The surface that this binder covered on its target, a PAAR domain-containing protein from Acinetobacter, took in several loops, a strand near the C-terminus and helical segments toward the N-terminus. The binder was a 124-residue nanobody (VHH), numbered here sequentially along its chain and not by an antibody scheme. All structures and outcomes below were predicted by computation, and none was checked by experiment.

Target sequence: MNSFMQQSHKQMKTIIGNIMAKPNFLKDLTFQDLQNLTDDEKAQLLEAEQLYNQQKPKSIYLLAVNGSKTKNGGLVRTLSNNYQLEGVSIACVGDEVLYADGTTSKIISGAGEAYFIDGRAAALVGSRVENGDEVVDTTLYSHTIVLYDDQPKPQNFLNHD

Starting nanobody: QVQLVESGGGLVQAGGSLRLSCAASERTFSSYFMGWFRQAPGKEREFVAAIDWSGGSTDYADSVKGRFTISRDNNKNTISLQMNSLKPEDTAVYYCAASKSIGGGRYSDSYDHWGQGTQVTVSS

Structure prediction before any mutation:
Amino acid sequence: MNSFMQQSHKQMKTIIGNIMAKPNFLKDLTFQDLQNLTDDEKAQLLEAEQLYNQQKPKSIYLLAVNGSKTKNGGLVRTLSNNYQLEGVSIACVGDEVLYADGTTSKIISGAGEAYFIDGRAAALVGSRVENGDEVVDTTLYSHTIVLYDDQPKPQNFLNHD
Amino acid sequence: QVQLVESGGGLVQAGGSLRLSCAASERTFSSYFMGWFRQAPGKEREFVAAIDWSGGSTDYADSVKGRFTISRDNNKNTISLQMNSLKPEDTAVYYCAASKSIGGGRYSDSYDHWGQGTQVTVSS
Repeated sequence: MNSFMQQSHKQMKTIIGNIMAKPNFLKDLTFQDLQNLTDDEKAQLLEAEQLYNQQKPKSIYLLAVNGSKTKNGGLVRTLSNNYQLEGVSIACVGDEVLYADGTTSKIISGAGEAYFIDGRAAALVGSRVENGDEVVDTTLYSHTIVLYDDQPKPQNFLNHD
Repeated sequence: QVQLVESGGGLVQAGGSLRLSCAASERTFSSYFMGWFRQAPGKEREFVAAIDWSGGSTDYADSVKGRFTISRDNNKNTISLQMNSLKPEDTAVYYCAASKSIGGGRYSDSYDHWGQGTQVTVSS
């Protein structure tokens, strides 16, 4: 039986456990310890912190945009003062949803205090519409709102009541 | 991947000013939410300031509000932190950070890319 292989598996499990535990990141080190680190060691600690944060429990929310669809067949239309990302205008609370019959209704919930654009909360996939409809899609998936389970919930996040 | 390089740190007397700069290597810099964090000896890394993808929305820690100003120049792929009325408690390593995702702006977990830091020392 190869005891070296068993010992290597134990070492691998310990290394993985240390990555998954809260390791000593750059933010946890003293100035003296920081001065003793090489550039490579700093890069390793930054990468470890990034991996640790990527694995933390979280919820990911997509931004509603001009042309986002609603559950009941509406289309989101942004106001002209809306900010653009990658060529699409980001929708906000107060923007209109247009229906094929010519009627409109307004988006009434969004990101709350997590993200404002010119004083209005950004709208999300999942934002409610005053007529009872809901935004259900987007064309912008590269820019998101991420809420970690261990952080306080932003005020008015997808909450109308 | 985006690379971030901070500059402008140094030694300054209390009451003085410094301007930190962070240069980004990627052409799509305007697609990043940007922040400044700092870490003092024996302290946890703390939020300083953040600026959204366009520069239209900013946020500041209470301890620096009114004294520090974050700005961005998407044509030069830079963000800056103007630090006025500096105090000894502002002494720290300052880090520039970037993400395509907003996680509340104040939470270091939200940022995917970090610079290596620049030292600011404020003498009394």

In the starting model, the binder's W53 in CDR2 lay against target L63, L85, Y115 and H143. CDR3 ran alongside the target's strand, with S101 and I102 hydrogen-bonding to target T144 just before it, while framework residues met target K27, F31, L46 and E49. Each candidate was made from, and compared with, the best design up to that point, called the parent. Mutations always refer to the binder.

The first candidate combined Y32F in CDR1 with G56R in CDR2, and its predicted affinity rose relative to the starting design. Position 32 made no steady contact with the target as either tyrosine or phenylalanine. Position 56 had made none as glycine, but the arginine packed against target Y83 and formed a salt bridge with target D118. Arginine suits such a site because its long chain can lie along an aromatic ring while its charged tip reaches a carboxylate. That made G56R the likelier source of the gain, although this candidate did not separate the two mutations. Both were carried forward.

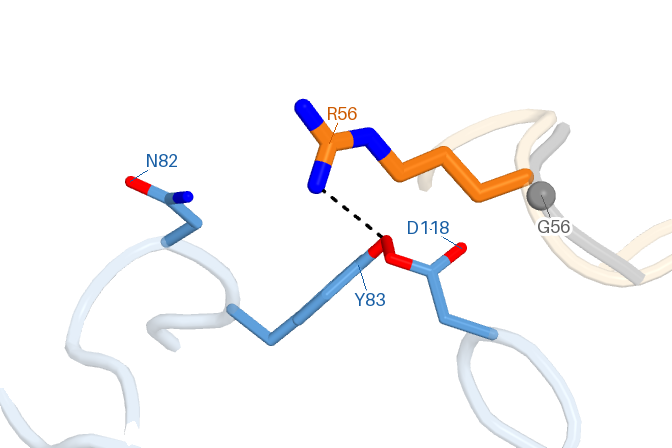
G56R beside target N82, Y83 and D118, with the old side chain in gray, the new one in orange and target residues in blue. Dashes in these pictures mark polar contacts in a single prediction; the description keeps to bonds found in a majority of the models.

For I102F in CDR3, the predicted verdict was no difference. The isoleucine had packed on target Y115 and I145 and paired its backbone with T144. Phenylalanine kept all of this, reached target A114 and added a backbone hydrogen bond to V146, while the binder's D109 came close to the like-charged target E49. Either hydrophobic side chain apparently served, perhaps because much of the grip here came from the backbone. The parent kept I102.

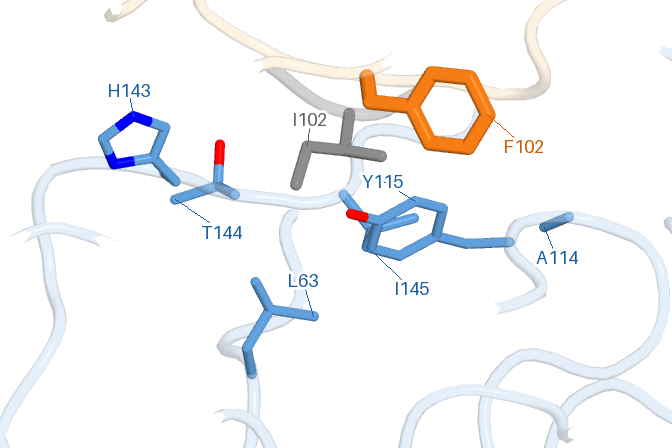
I102F among target L63, A114, Y115, H143, T144 and I145.

The Y107K candidate, also changed in CDR3, was predicted to be a weaker binder than the parent. The tyrosine had rested on target Q151 and P152, whereas lysine only grazed Q151. An aromatic ring offers a flat face to a proline, and a thin, flexible, charged chain was probably a poor substitute. Y107 was retained.

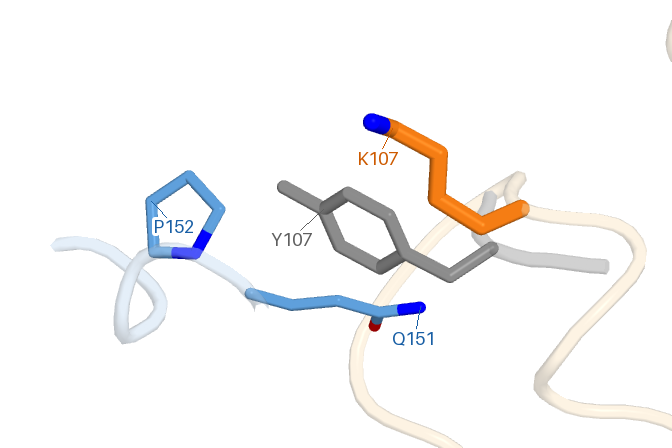
Y107K next to target Q151 and P152.

With D52Q in CDR2, the binder lost predicted affinity. In the parent, the aspartate hydrogen-bonded to target Y115 and packed against it. The mutant could not be placed reliably on the target, so its contacts were unknown. Glutamine is both longer and uncharged, and a plausible reading was that the site needed aspartate's short reach. The mutation was dropped.

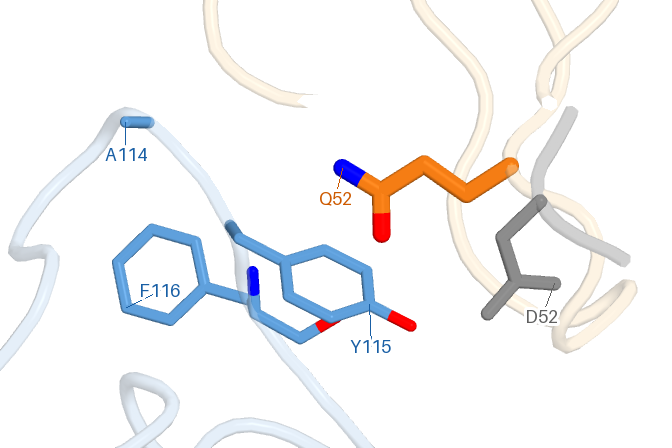
D52Q near target A114, Y115 and F116.

When S31L in CDR1 and D112S in CDR3 were made together, predicted binding stayed put. Leucine preserved the hydrogen bond from the backbone of position 31 to target H143 and added packing on that histidine. At position 112, a backbone hydrogen bond to target Q50 disappeared, leaving the serine without a lasting contact. A small gain may have offset a small loss, or neither may have mattered much. Neither mutation was kept.

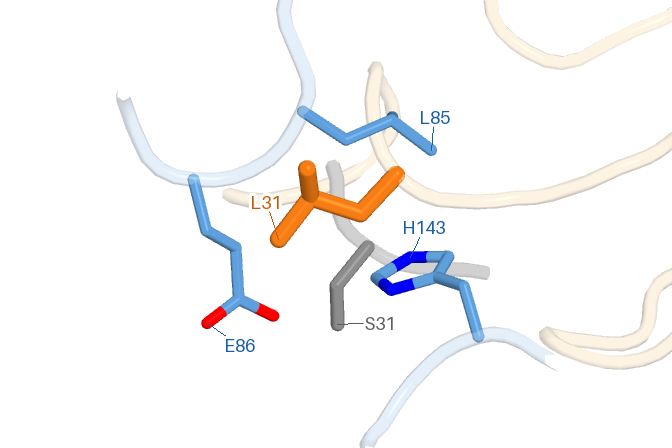
S31L beside target L85, E86 and H143.

For D109Q in CDR3, computed affinity stayed level with the parent's. The aspartate had formed salt bridges with target K22 and K56, but it also sat close to target D150, a like charge. Glutamine gave up the salt bridges and hydrogen-bonded to D150, while keeping the packing and backbone hydrogen bond to target Y148. Elsewhere, the binder's D52 gained a hydrogen bond to target Y83. On this patch of mixed charge, losing attraction and relieving repulsion may have roughly cancelled. D109 stayed.

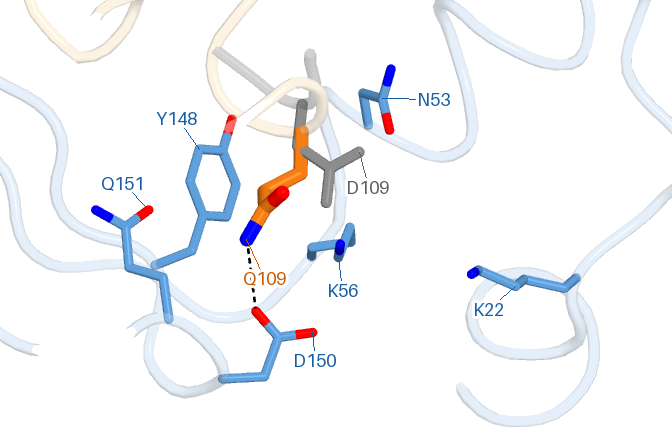
D109Q among target K22, N53, K56, Y148, D150 and Q151.

The pairing of R56E in CDR2 with G103K in CDR3 drew a far worse prediction than the parent. No dependable binding pose emerged. Glutamate would put a negative charge where arginine had lain on target Y83 and paired with D118. Lysine would add a long chain where glycine had only brushed target A114, I145 and V146, possibly in a gap too narrow for it. Either could have done the damage, and both were discarded.

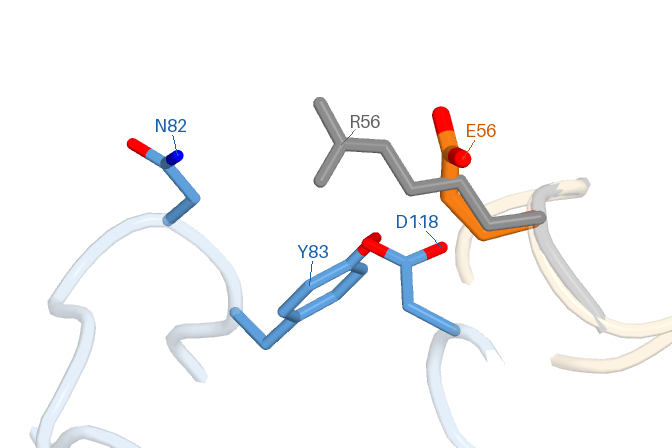
R56E near target N82, Y83 and D118, with the candidate laid onto the parent's pose.

The candidate carrying G103N and S110D, both in CDR3, was predicted to be a much weaker binder than the parent. It too lacked a trustworthy pose. The original residues made only glancing contacts, G103 with target A114, I145 and V146, and S110 with target V146 and Y148, so lost contacts did not explain the size of the drop. Glycine may have provided clearance or a backbone shape that the loop needed, or aspartate may have been unwelcome beside a largely nonpolar strand. Both replacements of G103 had come with a second mutation, so its role remained unproven. The parent was unchanged.

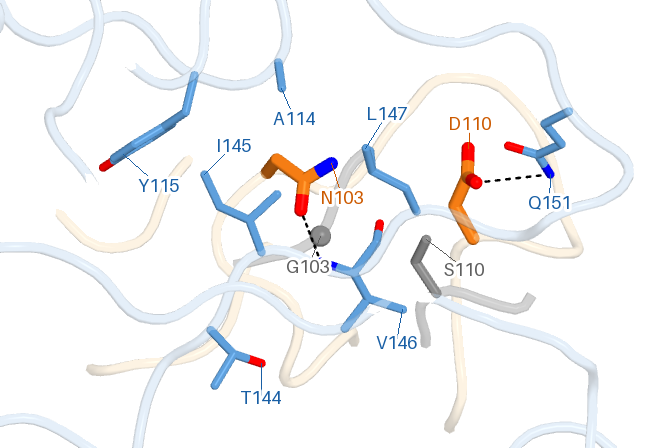
G103N and S110D alongside target A114, Y115, T144, I145, V146, L147 and Q151.

Given R56N alone, the binder lost affinity in the prediction. The model offered no convincing placement for it. Asparagine is short and neutral, so it could not reproduce the salt bridge to target D118 and would offer less surface to Y83. Because F32 was still present, this result isolated the value of the arginine and supported the view that it had driven the first candidate's gain. R56 remained.

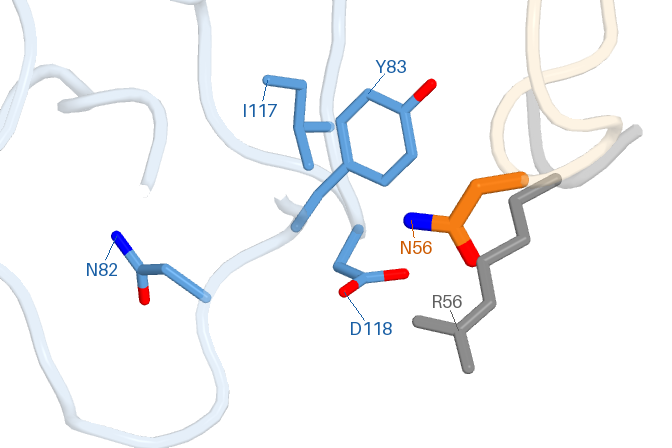
R56N near target N82, Y83, I117 and D118.

On making W53S in CDR2, modelled binding held steady. Tryptophan had packed on target L63, L85, Y115 and H143, and serine made only faint contact with L85 and H143. The binder's R56 also lost its salt bridge to target D118. In exchange, binder D52 hydrogen-bonded to target Y83, and binder Y107 hydrogen-bonded to target K56 and packed on Y148. These shifts may have compensated, but the contacts did not fully explain why so large a ring was dispensable. The parent kept W53.

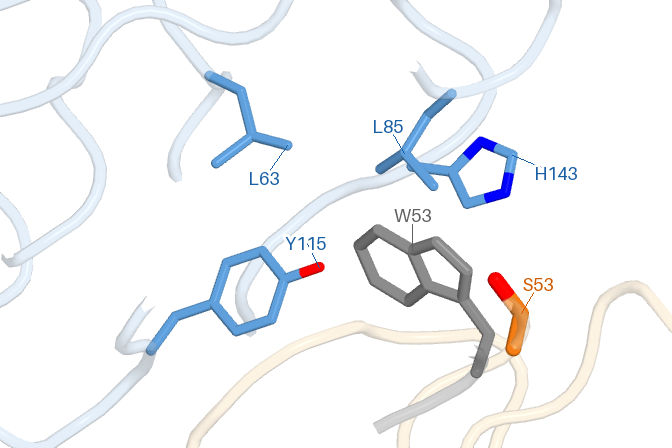
W53S facing target L63, L85, Y115 and H143.

For the S54F candidate, one position further along CDR2, predicted affinity rose above the parent's. Serine had made no steady contact, whereas phenylalanine packed against target Y83, Q84, L85, I90 and I117. This largely hydrophobic loop surface could bury a ring that a small hydroxyl side chain had no way to imitate, which probably accounted for the improvement. The binder's K100 also came to rest on target H143, while its D109 moved near the like-charged E49. S54F joined Y32F and G56R in the parent.

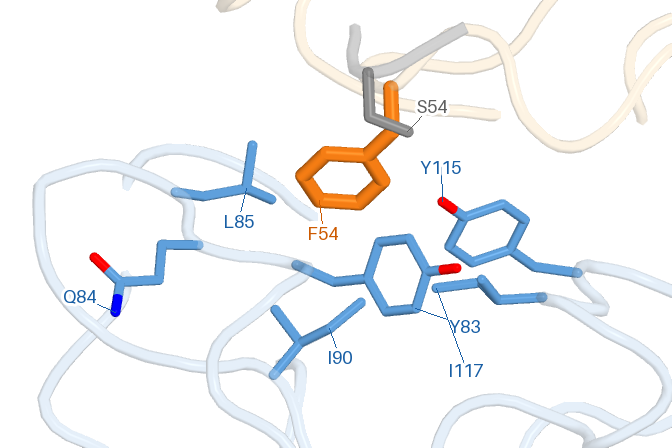
S54F among target Y83, Q84, L85, I90, Y115 and I117.

For S57F, also in CDR2, the computed call was no difference. Serine had hydrogen-bonded to the backbone of target F116, and phenylalanine exchanged that bond for packing on Y115 and F116. Farther away, the binder's D109 gained packing on target Y148 and lost a salt bridge to target K27. The new ring seemed to replace one useful interaction with another of similar worth. S57 was left in place.

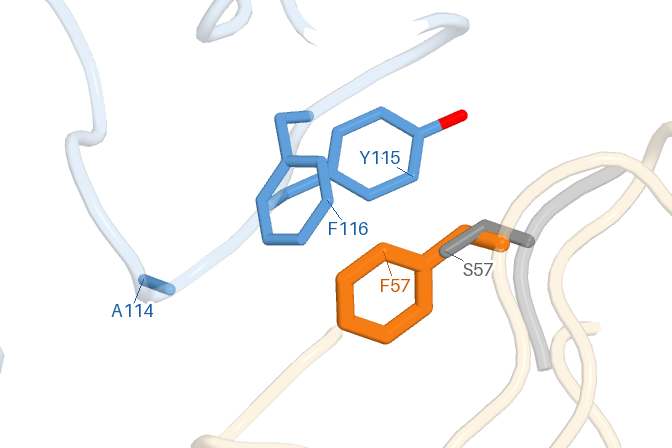
S57F beside target A114, Y115 and F116.

The F54L candidate was modelled as a weaker binder than the parent. Leucine still touched target Y83 and L85 but no longer reached Q84, I90 or I117. Packing of the binder's K100 on target H143 and of its I102 on target Y115 was lost as well. Taken with the earlier serine, this suggested that hydrophobic character alone was not enough, and that the site rewarded a side chain broad enough to span it. F54 was retained.

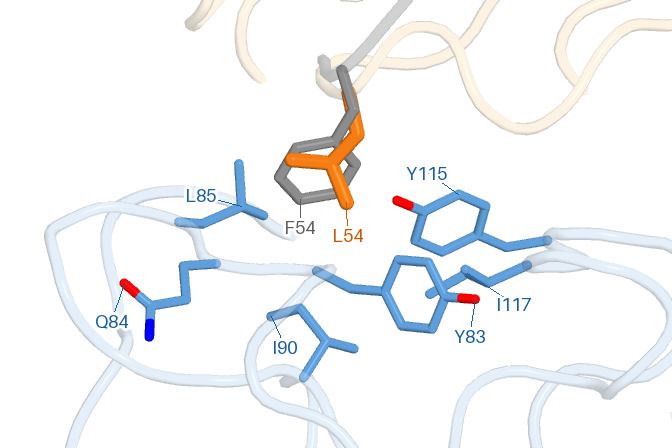
F54L among target Y83, Q84, L85, I90, Y115 and I117.

With S31R in CDR1, the binder gained predicted affinity. Arginine kept the backbone hydrogen bond to target H143 and added packing on L85, and the neighbouring binder residue S30 formed a hydrogen bond to target E86. A positive charge might be welcome near E86, but no salt bridge appeared, so packing and a better-seated CDR1 were the more direct inference. Leucine here had packed on H143 instead, without a net gain, though it had been tried with D112S and on an earlier parent. S31R was carried forward.

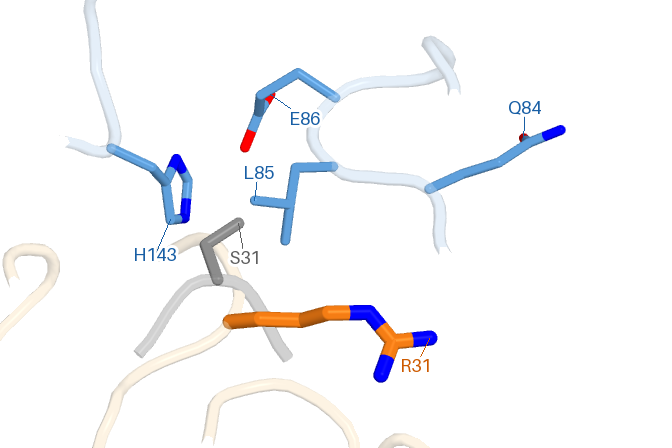
S31R beside target Q84, L85, E86 and H143.

When D52E and W53E were introduced together in CDR2, predicted binding went down sharply. No credible pose was found. The first mutation lengthened the side chain that had hydrogen-bonded to target Y115, echoing the unfavourable D52Q. The second put a charge where tryptophan had covered target L63, L85, Y115 and H143. Since serine had been tolerated at position 53, loss of the ring alone was an unlikely cause. Extra length at 52, a carboxylate against nonpolar residues at 53, or both could have been responsible. Neither mutation was adopted.

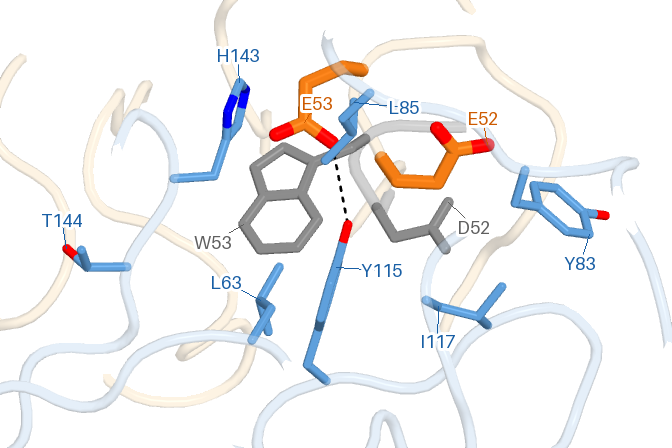
D52E and W53E near target L63, Y83, L85, Y115, I117, H143 and T144.

The best design overall was therefore the S31R candidate, which differed from the start by S31R, Y32F, S54F and G56R. It was predicted to bind far better than the starting nanobody, although confidence in its modelled interface was only moderate.

Final nanobody: QVQLVESGGGLVQAGGSLRLSCAASERTFSRFFMGWFRQAPGKEREFVAAIDWFGRSTDYADSVKGRFTISRDNNKNTISLQMNSLKPEDTAVYYCAASKSIGGGRYSDSYDHWGQGTQVTVSS

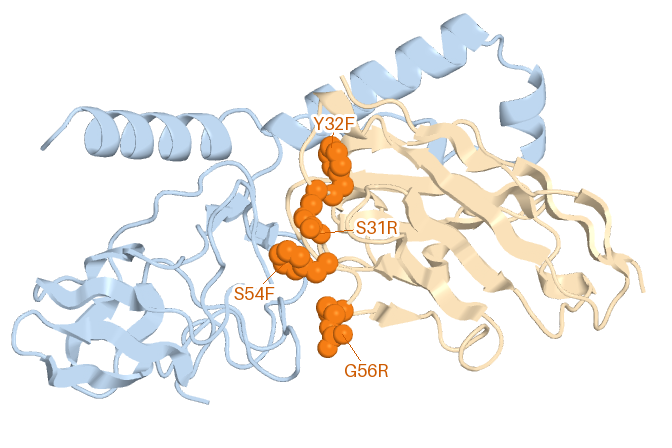
The whole final complex, with the target in pale blue, the binder in pale orange and the side chains that differ from the start as orange spheres.

The predictions favoured a binder that made full use of the target loops bearing Y83, L85, Y115, I117 and D118. That meant a broad aromatic side chain at binder position 54, a long, positively charged one at 56 to lie on Y83 and reach D118, and arginine at 31 against L85. They also favoured keeping the short aspartate at 52 against target Y115 and the aromatic ring at 107 by target Q151. Binder position 102 accepted either hydrophobic residue tried, with its backbone paired to the target around T144 and V146. Positions 53, 57 and 109 each tolerated a substitution without benefiting from it.

The changes the predictions argued against were a smaller side chain at 54, a short neutral one at 56, a longer one at 52 and lysine at 107. Glutamate at 53 or 56, aspartate at 110 and replacement of G103 also warranted caution, although each was seen only within a pair of mutations.